Nanobody design review for a Mycoplasma helix-hairpin-helix protein

The target was a DNA polymerase helix-hairpin-helix motif domain-containing protein from Mycoplasma sp., possibly a single domain of it.

Target sequence: MSRGFKFRNIDIYRSLEKTFILHEDNESLIIPLMAIDGLGEQVAKNIVVEREKGSFISEKDFIDRTKINKTQLGKLKALDILNFN

Starting nanobody, numbered sequentially along the chain: QVQLQESGGGLVQPGGSLRLSCAASGLTDGIDIMGWFRQAPGKEREFVAMIILPTGIADYADSVKGRFTISRDNGKNTVYLQMDSLKPEDTAVYYCAAVTLRLLRSLAGIYIGSWGQGTQVTVSS

Predicted complex (target, then binder):
Amino acid sequence: MSRGFKFRNIDIYRSLEKTFILHEDNESLIIPLMAIDGLGEQVAKNIVVEREKGSFISEKDFIDRTKINKTQLGKLKALDILNFN
Amino acid sequence: QVQLQESGGGLVQPGGSLRLSCAASGLTDGIDIMGWFRQAPGKEREFVAMIILPTGIADYADSVKGRFTISRDNGKNTVYLQMDSLKPEDTAVYYCAAVTLRLLRSLAGIYIGSWGQGTQVTVSS
Repeated sequence: MSRGFKFRNIDIYRSLEKTFILHEDNESLIIPLMAIDGLGEQVAKNIVVEREKGSFISEKDFIDRTKINKTQLGKLKALDILNFN
Repeated sequence: QVQLQESGGGLVQPGGSLRLSCAASGLTDGIDIMGWFRQAPGKEREFVAMIILPTGIADYADSVKGRFTISRDNGKNTVYLQMDSLKPEDTAVYYCAAVTLRLLRSLAGIYIGSWGQGTQVTVSS
């Protein structure tokens, strides 16, 4: 079986809005933020822009900086991709 | 379990076109992403195109941008790869892949995906 590529979960510090990223191992792709149905392009953009200003330090900080709504936040939680420092 | 069936491969002259299909069956609920990879003889497999099923957002490898178009038919759990302006370098077995995001959580963030058996595309004079 010659499939080769693996898929990596969405990473709020690495994923782009719409584009897959070839991982450093050259054998896996990091899934884009907008693969989350209903996340929305603006919230995805906010995540990408805001993470460059510094890590998200709490859920409140994440909400305030990204303008994510409750339904969208629930989707991220269900994928276990949120981490705060 | 998801089963993926590719079709539409064949022999074509350089500059020609082919349209690949990939139909998903079985436990298809929750498939979020489908797409195409390829592997030429003696080479590593490579990404070709992926589409996010709910939105139709697509992404392509640089080597195929402008020549290949991925599309979807959500009513049939099917994706297509329209391949235009084919080159000998496009010769490969083309594999369909499907990803369910919920399973990525269960597998510690790394997911092999569901894959088809492949369909041969040969571009030759």

Every structure and binding outcome described here came from computation, not experiment.

The first variant combined I57->L in CDR2 with R105->Y and G113->R in CDR3. I57 had rested on target K18 and M34, R105 on target L79 and D80, and G113 had grazed target F7. Predicted affinity fell, leaving the starting design as the reference. L57 kept only K18, Y105 made glancing contacts, and R113 found no steady partner. CDR3 also lost its backbone hydrogen bonds to target F7 and N9, suggesting a displaced loop.

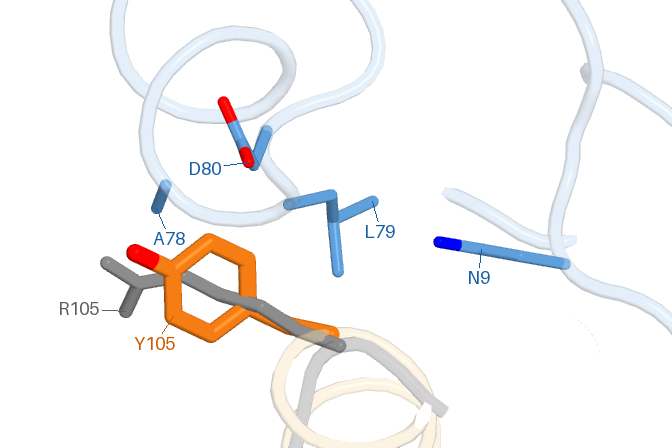
R105->Y near target N9, A78, L79 and D80, with the old side chain gray, the new one orange and target residues blue. Only one of the repeated predictions is pictured each time, with dashes for its possible hydrogen bonds; the text goes by what most predictions agree on, which may be fewer bonds.

Next came I52->Y and P54->K in CDR2, with Y111->G in CDR3. I52 had touched target A35, P54 had touched target D37, and the Y111 backbone had bonded to target F7. Predicted affinity fell sharply. The variant could not be placed reliably on the target, so contacts offered no explanation.

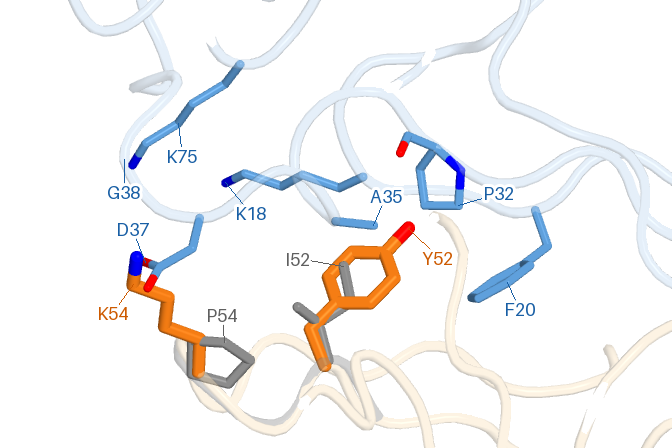
I52->Y and P54->K laid onto the reference pose, near target A35 and D37.

V99->F, alone, changed a CDR3 valine that sat against target F7. The result was a large fall in predicted affinity. No dependable pose emerged, but an aromatic ring was probably too bulky for the space beside F7.

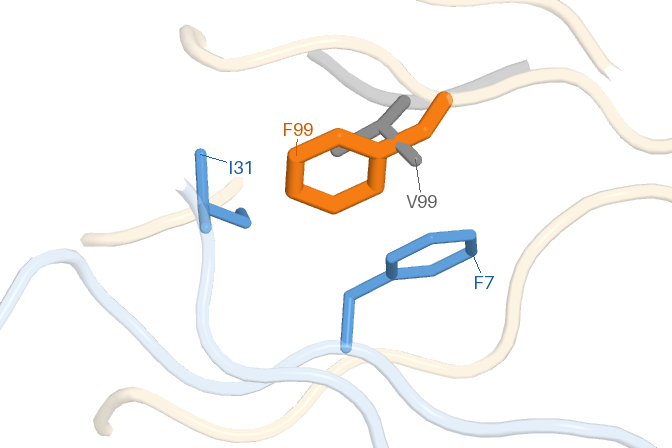
V99->F beside target F7 and I31.

P54->H replaced the CDR2 proline lying against target D37. Predicted affinity rose, and this variant became the reference. H54 packed against target A35 and D37 and hydrogen-bonded to the backbone of both. The likely advantage was that histidine offers a flat packing surface along with polar nitrogens, which proline's side chain lacks.

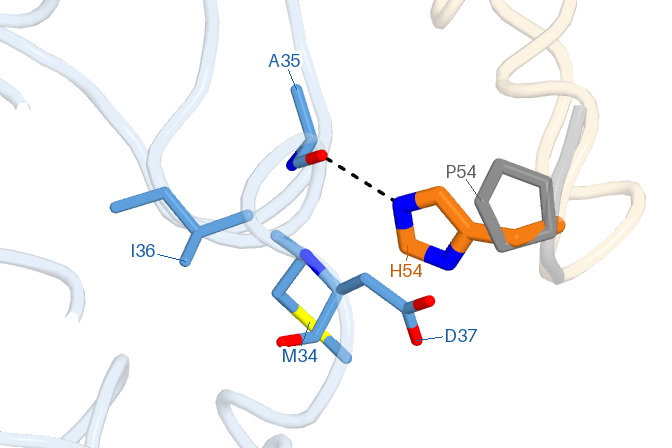
P54->H beside target M34, A35, I36 and D37.

V99->I and L101->F were paired in CDR3. V99 had touched target F7, while L101 occupied a hydrophobic patch of target I10, I31, A35, I36 and L79. Predicted affinity dropped steeply. I99 still met F7, but F101 lost I36. Both substitutions added bulk, so either may have spoiled a close fit.

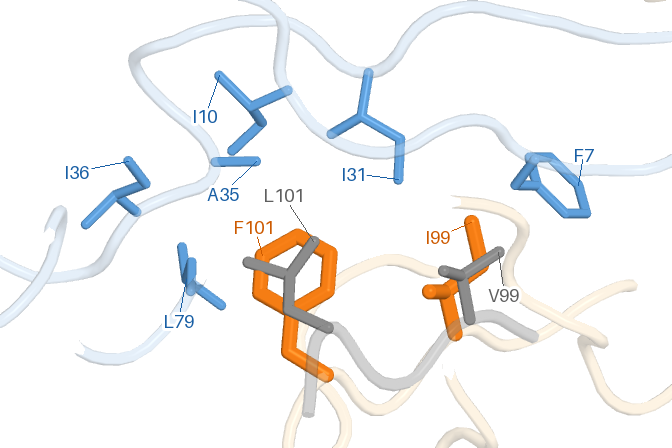
V99->I and L101->F among target F7, I10, I31, A35, I36 and L79.

G113->N gave a side chain to the CDR3 glycine that brushed target F7. Predicted affinity went down. N113 made no lasting contact, and binder R45 and W115 lost touch with target S2. Glycine's small size or backbone freedom may have suited the end of this loop.

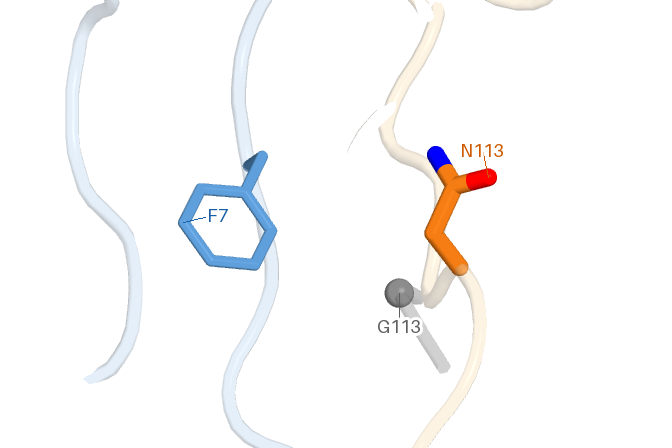
G113->N near target F7.

D59->E in CDR2 came with Y111->S in CDR3. D59 had packed against target T19 and F20 and bonded to the F20 backbone, while Y111 had both packing and a backbone bond with target F7. Predicted affinity fell a long way. E59 kept only packing with F20, S111 merely skimmed target K6 and F7, and binder W115 lost F7. The longer acid may have overshot its bonding partner, while serine offered little nonpolar surface.

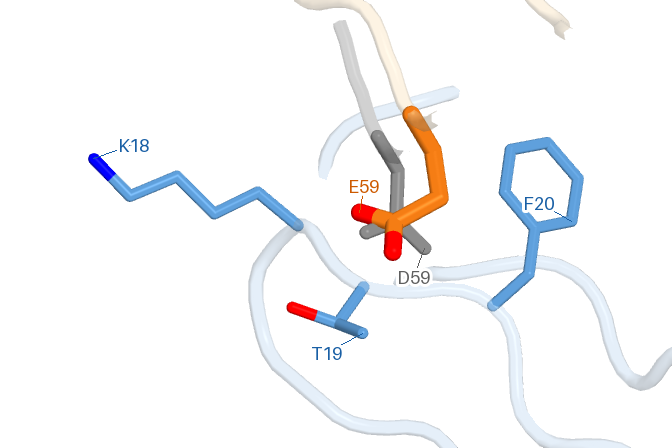
D59->E near target K18, T19 and F20.

Another variant carried L104->V, G109->L and I112->Y, all in CDR3. L104 had lain against target F7, N9 and I31, G109 had a backbone bond to target N9, and I112 lightly touched target F5, K6 and F7. Predicted affinity declined. V104 met target R8 and N9 and took up a bond to N9, L109 lost its own, and Y112 leaned on K6. The new contacts apparently did not repay the loss of hydrophobic cover on F7 and I31.

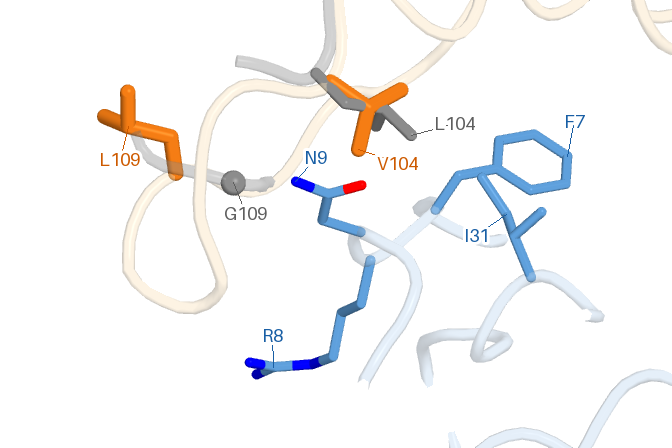
L104->V and G109->L near target F7, R8, N9 and I31.

L104->V was then combined with I110->N and G113->L. In the reference, L104 covered target F7, N9 and I31, I110 lay against target K6 and R8, and G113 skimmed F7. Predicted affinity fell heavily. The pose shifted: V104 had no steady contact, N110 bonded through its backbone to N9, and L113 met F7. The backbone bonds from binder G109 and Y111 to the target backbone disappeared, suggesting that CDR3 had slipped out of register.

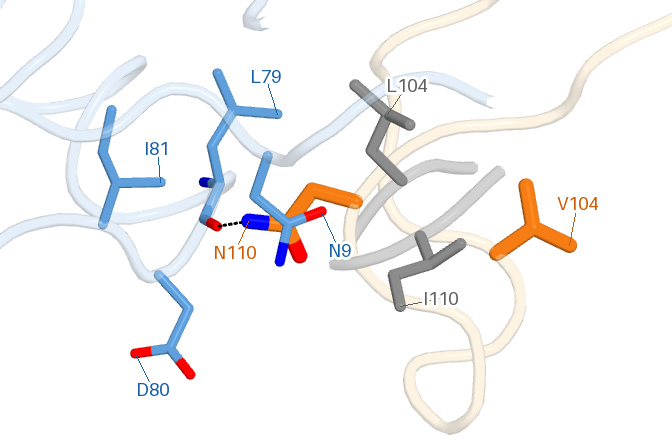
I110->N and L104->V near target N9, L79, D80 and I81, with the old binder laid onto the new pose.

H54->Y in CDR2 accompanied Y111->F and I112->V in CDR3. H54 had bonded to target A35 and D37, Y111 had packed and bonded with target F7, and I112 had grazed target F5, K6 and F7. Predicted affinity was lower. Y54 only packed against D37, F111 kept the backbone bond without the packing, and V112 changed little. Losing the histidine's hydrogen bonds was a plausible cause, though it was not isolated.

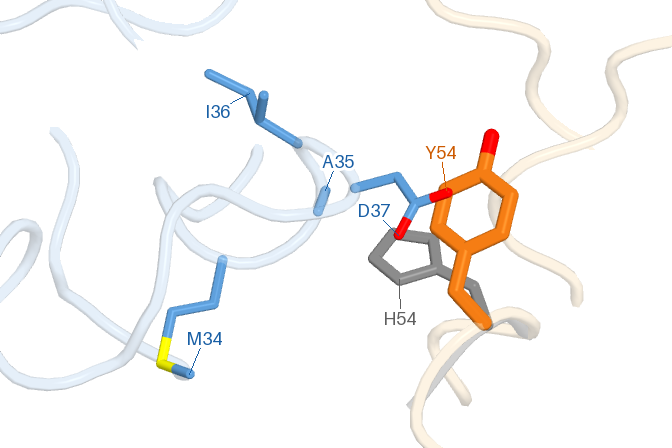
H54->Y beside target M34, A35, I36 and D37.

M50->S in CDR2 was paired with A108->P in CDR3. M50 had reached target F7 and F20, whereas A108 had no steady partner. Predicted affinity rose, making this the new reference. S50 kept only F20 and P108 stayed off the target, but in CDR1, D32 gained target A35 and I33 traded target I31 for P32. A smaller residue 50 may have let the binder settle differently, or proline may have stiffened CDR3.

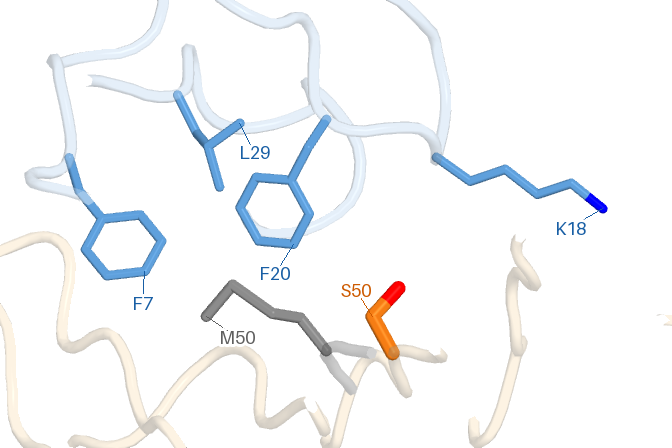
M50->S near target F7, K18, F20 and L29.

I110->E and Y111->A changed neighbouring CDR3 residues. I110 had touched target K6 and R8, and Y111 had held target F7 by packing and a backbone bond. Predicted affinity was about unchanged, and the reference stayed. E110 found no steady partner despite those basic residues, while A111 lost the bond but packed against target F7 and I31. Neither original side chain seemed essential, perhaps because alanine's new packing compensated.

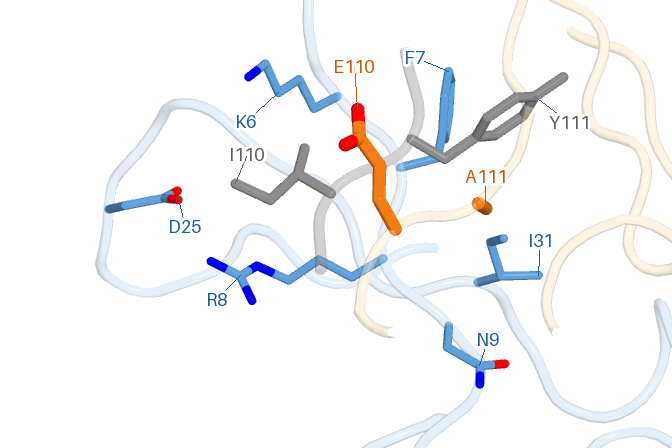
I110->E and Y111->A near target K6, F7, R8, N9 and I31.

L103->Y, L104->G and Y111->P were introduced together in CDR3. L103 had made no steady contact, L104 had covered target F7, N9 and I31, and Y111 had packed and bonded with F7. Predicted affinity rose, and the variant became the reference. Y103 lay against target K75, A78 and L79, and G104 formed a backbone bond with A78. P111 packed against target F7, R8, N9 and I31, largely taking over L104's former site. The substitutions probably cooperated, keeping that surface covered while extending the interface onto the helix bearing A78.

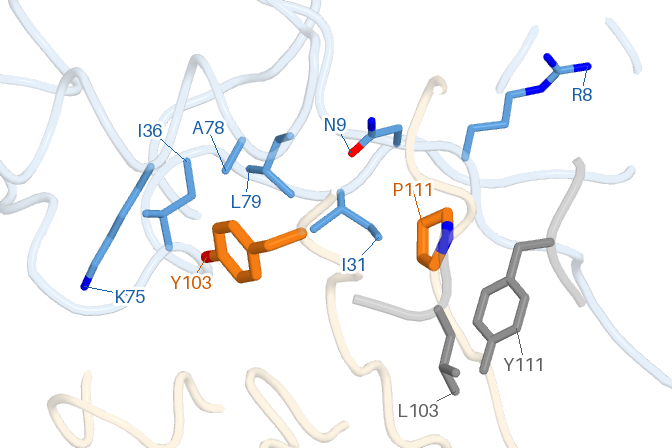
L103->Y and Y111->P near target R8, N9, I31, K75, A78 and L79, with the old binder laid onto the new pose.

S50->R and D59->G in CDR2 were joined by A97->T at the base of CDR3. S50 had been in light contact with target K18 and F20, D59 had packed against target K18 and T19 and bonded to T19, and A97 had brushed target F7. Predicted affinity plunged. Without a reliable pose the cause was uncertain, although adding a bulky positive residue near K18 while removing an acid could be unfavorable.

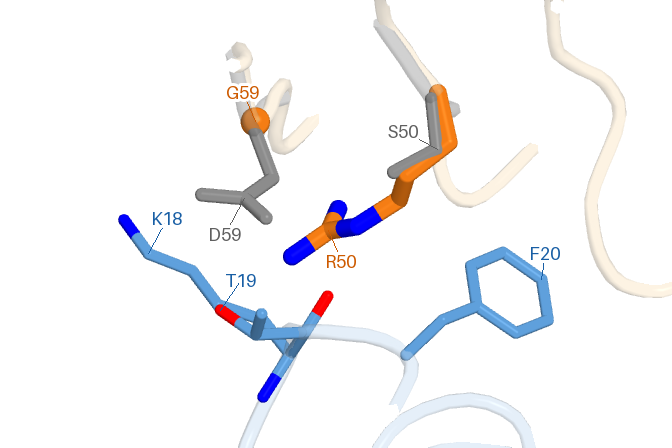
S50->R and D59->G laid onto the reference pose, near target K18, T19 and F20.

L101->E put an acid in place of the CDR3 leucine nestled among target I10, I31, A35, I36 and L79. Predicted affinity fell sharply. E101 retained only L79, and binder Y103 lost target K75, A78 and L79. The hydrophobic patch probably could not offset the cost of stripping water from a carboxylate, and the disruption appeared to spread along the loop.

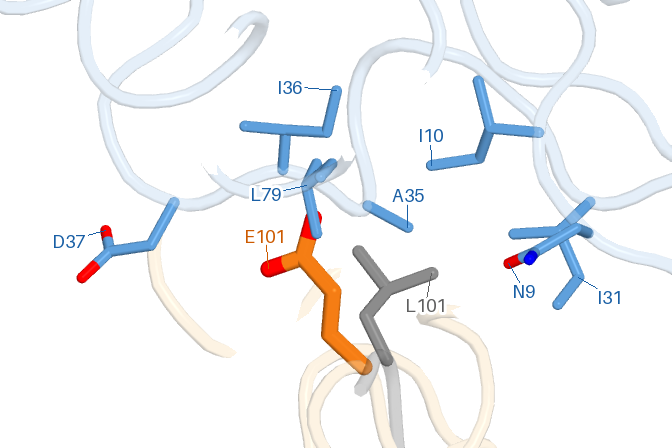
L101->E among target I10, I31, A35, I36 and L79.

L101->I, R102->K and P111->M followed, all in CDR3. L101 had filled the same hydrophobic patch, R102 had skimmed target A78 and L79, and P111 had covered target F7, R8, N9 and I31. Predicted affinity decreased. I101 lost target I10 and I31, K102 only grazed L79, and M111 moved toward I10 and L79, leaving F7 and R8. The bond to A78 passed from binder G104 to G109. Shape, as well as hydrophobicity, seemed to matter here.

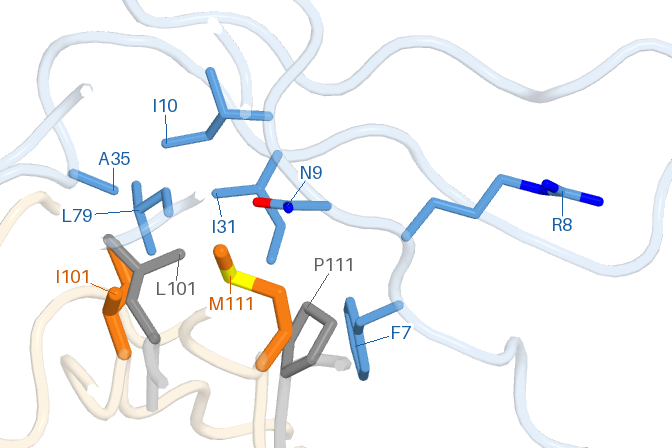
L101->I and P111->M near target F7, R8, N9, I10, I31, A35 and L79.

S50->V in CDR2 was tested with G104->P in CDR3. S50 had lightly touched target K18 and F20, and G104 had shared a backbone bond with target A78. There was a large drop in predicted affinity. The pose shifted, with V50 meeting target F7 and F20, P104 losing steady contact, and CDR1 giving up its contacts from D32 to target A35 and from I33 to target P32. Proline's rigid backbone may have prevented the A78 bond, and valine may have undone the seating seen with serine.

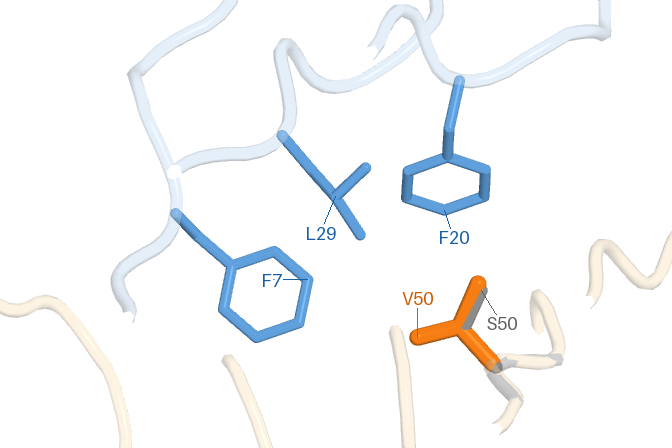
S50->V near target F7, F20 and L29, with the old binder laid onto the new pose.

D32->E in CDR1 was combined with H54->R and A58->G in CDR2. D32 had touched target A35, H54 had bonded to the A35 backbone and packed against target D37, and A58 had grazed target K18. Predicted affinity fell. E32 and G58 kept their predecessors' contacts, while R54 formed a salt bridge with D37 but lost the A35 bond. An exposed charge pair may have been worth less than that bond, though the other substitutions could have contributed.

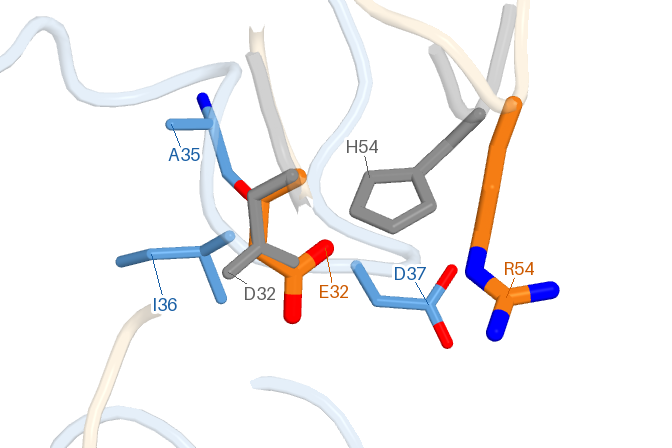
H54->R and D32->E near target A35, I36 and D37.

The best design overall carried M50->S, P54->H, L103->Y, L104->G, A108->P and Y111->P. Its predicted affinity was far above that of the start, and its interface was modelled with confidence.

Final sequence: QVQLQESGGGLVQPGGSLRLSCAASGLTDGIDIMGWFRQAPGKEREFVASIILHTGIADYADSVKGRFTISRDNGKNTVYLQMDSLKPEDTAVYYCAAVTLRYGRSLPGIPIGSWGQGTQVTVSS

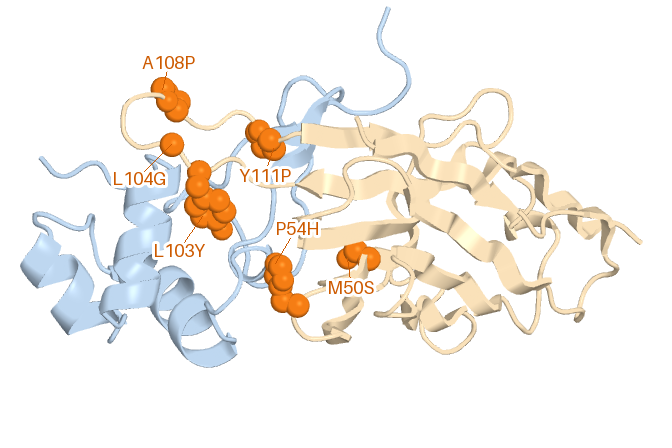
The final complex, with the target pale blue, the binder pale orange and side chains that differ from the start as orange spheres.

The predictions favored a closely fitted hydrophobic centre: leucine at binder position 101 against target I10, I31, A35, I36 and L79, and valine at 99 against target F7 and I31. In CDR3 they also favored, as a set, tyrosine at 103 on the target's K75, A78 and L79, glycine at 104 for the backbone bond to A78, and proline at 111 over target F7, R8, N9 and I31. In CDR2, histidine at 54 bonded to the target A35 backbone, and aspartate at 59 bonded to target T19. Serine at 50 was favored together with proline at 108. Binder I33 and F47 covered target F20, while framework F37, R45 and W115 gathered around target F5.

The clearest things to avoid, each tested alone, were an acid at binder position 101, an aromatic ring at 99 and asparagine at 113. Combined substitutions also argued, less directly, against reshaping L101, replacing H54 or D59, enlarging S50, and putting proline at 104. Overall, the predictions favored well-fitted nonpolar side chains and hydrogen bonds to the target backbone over added bulk or charge.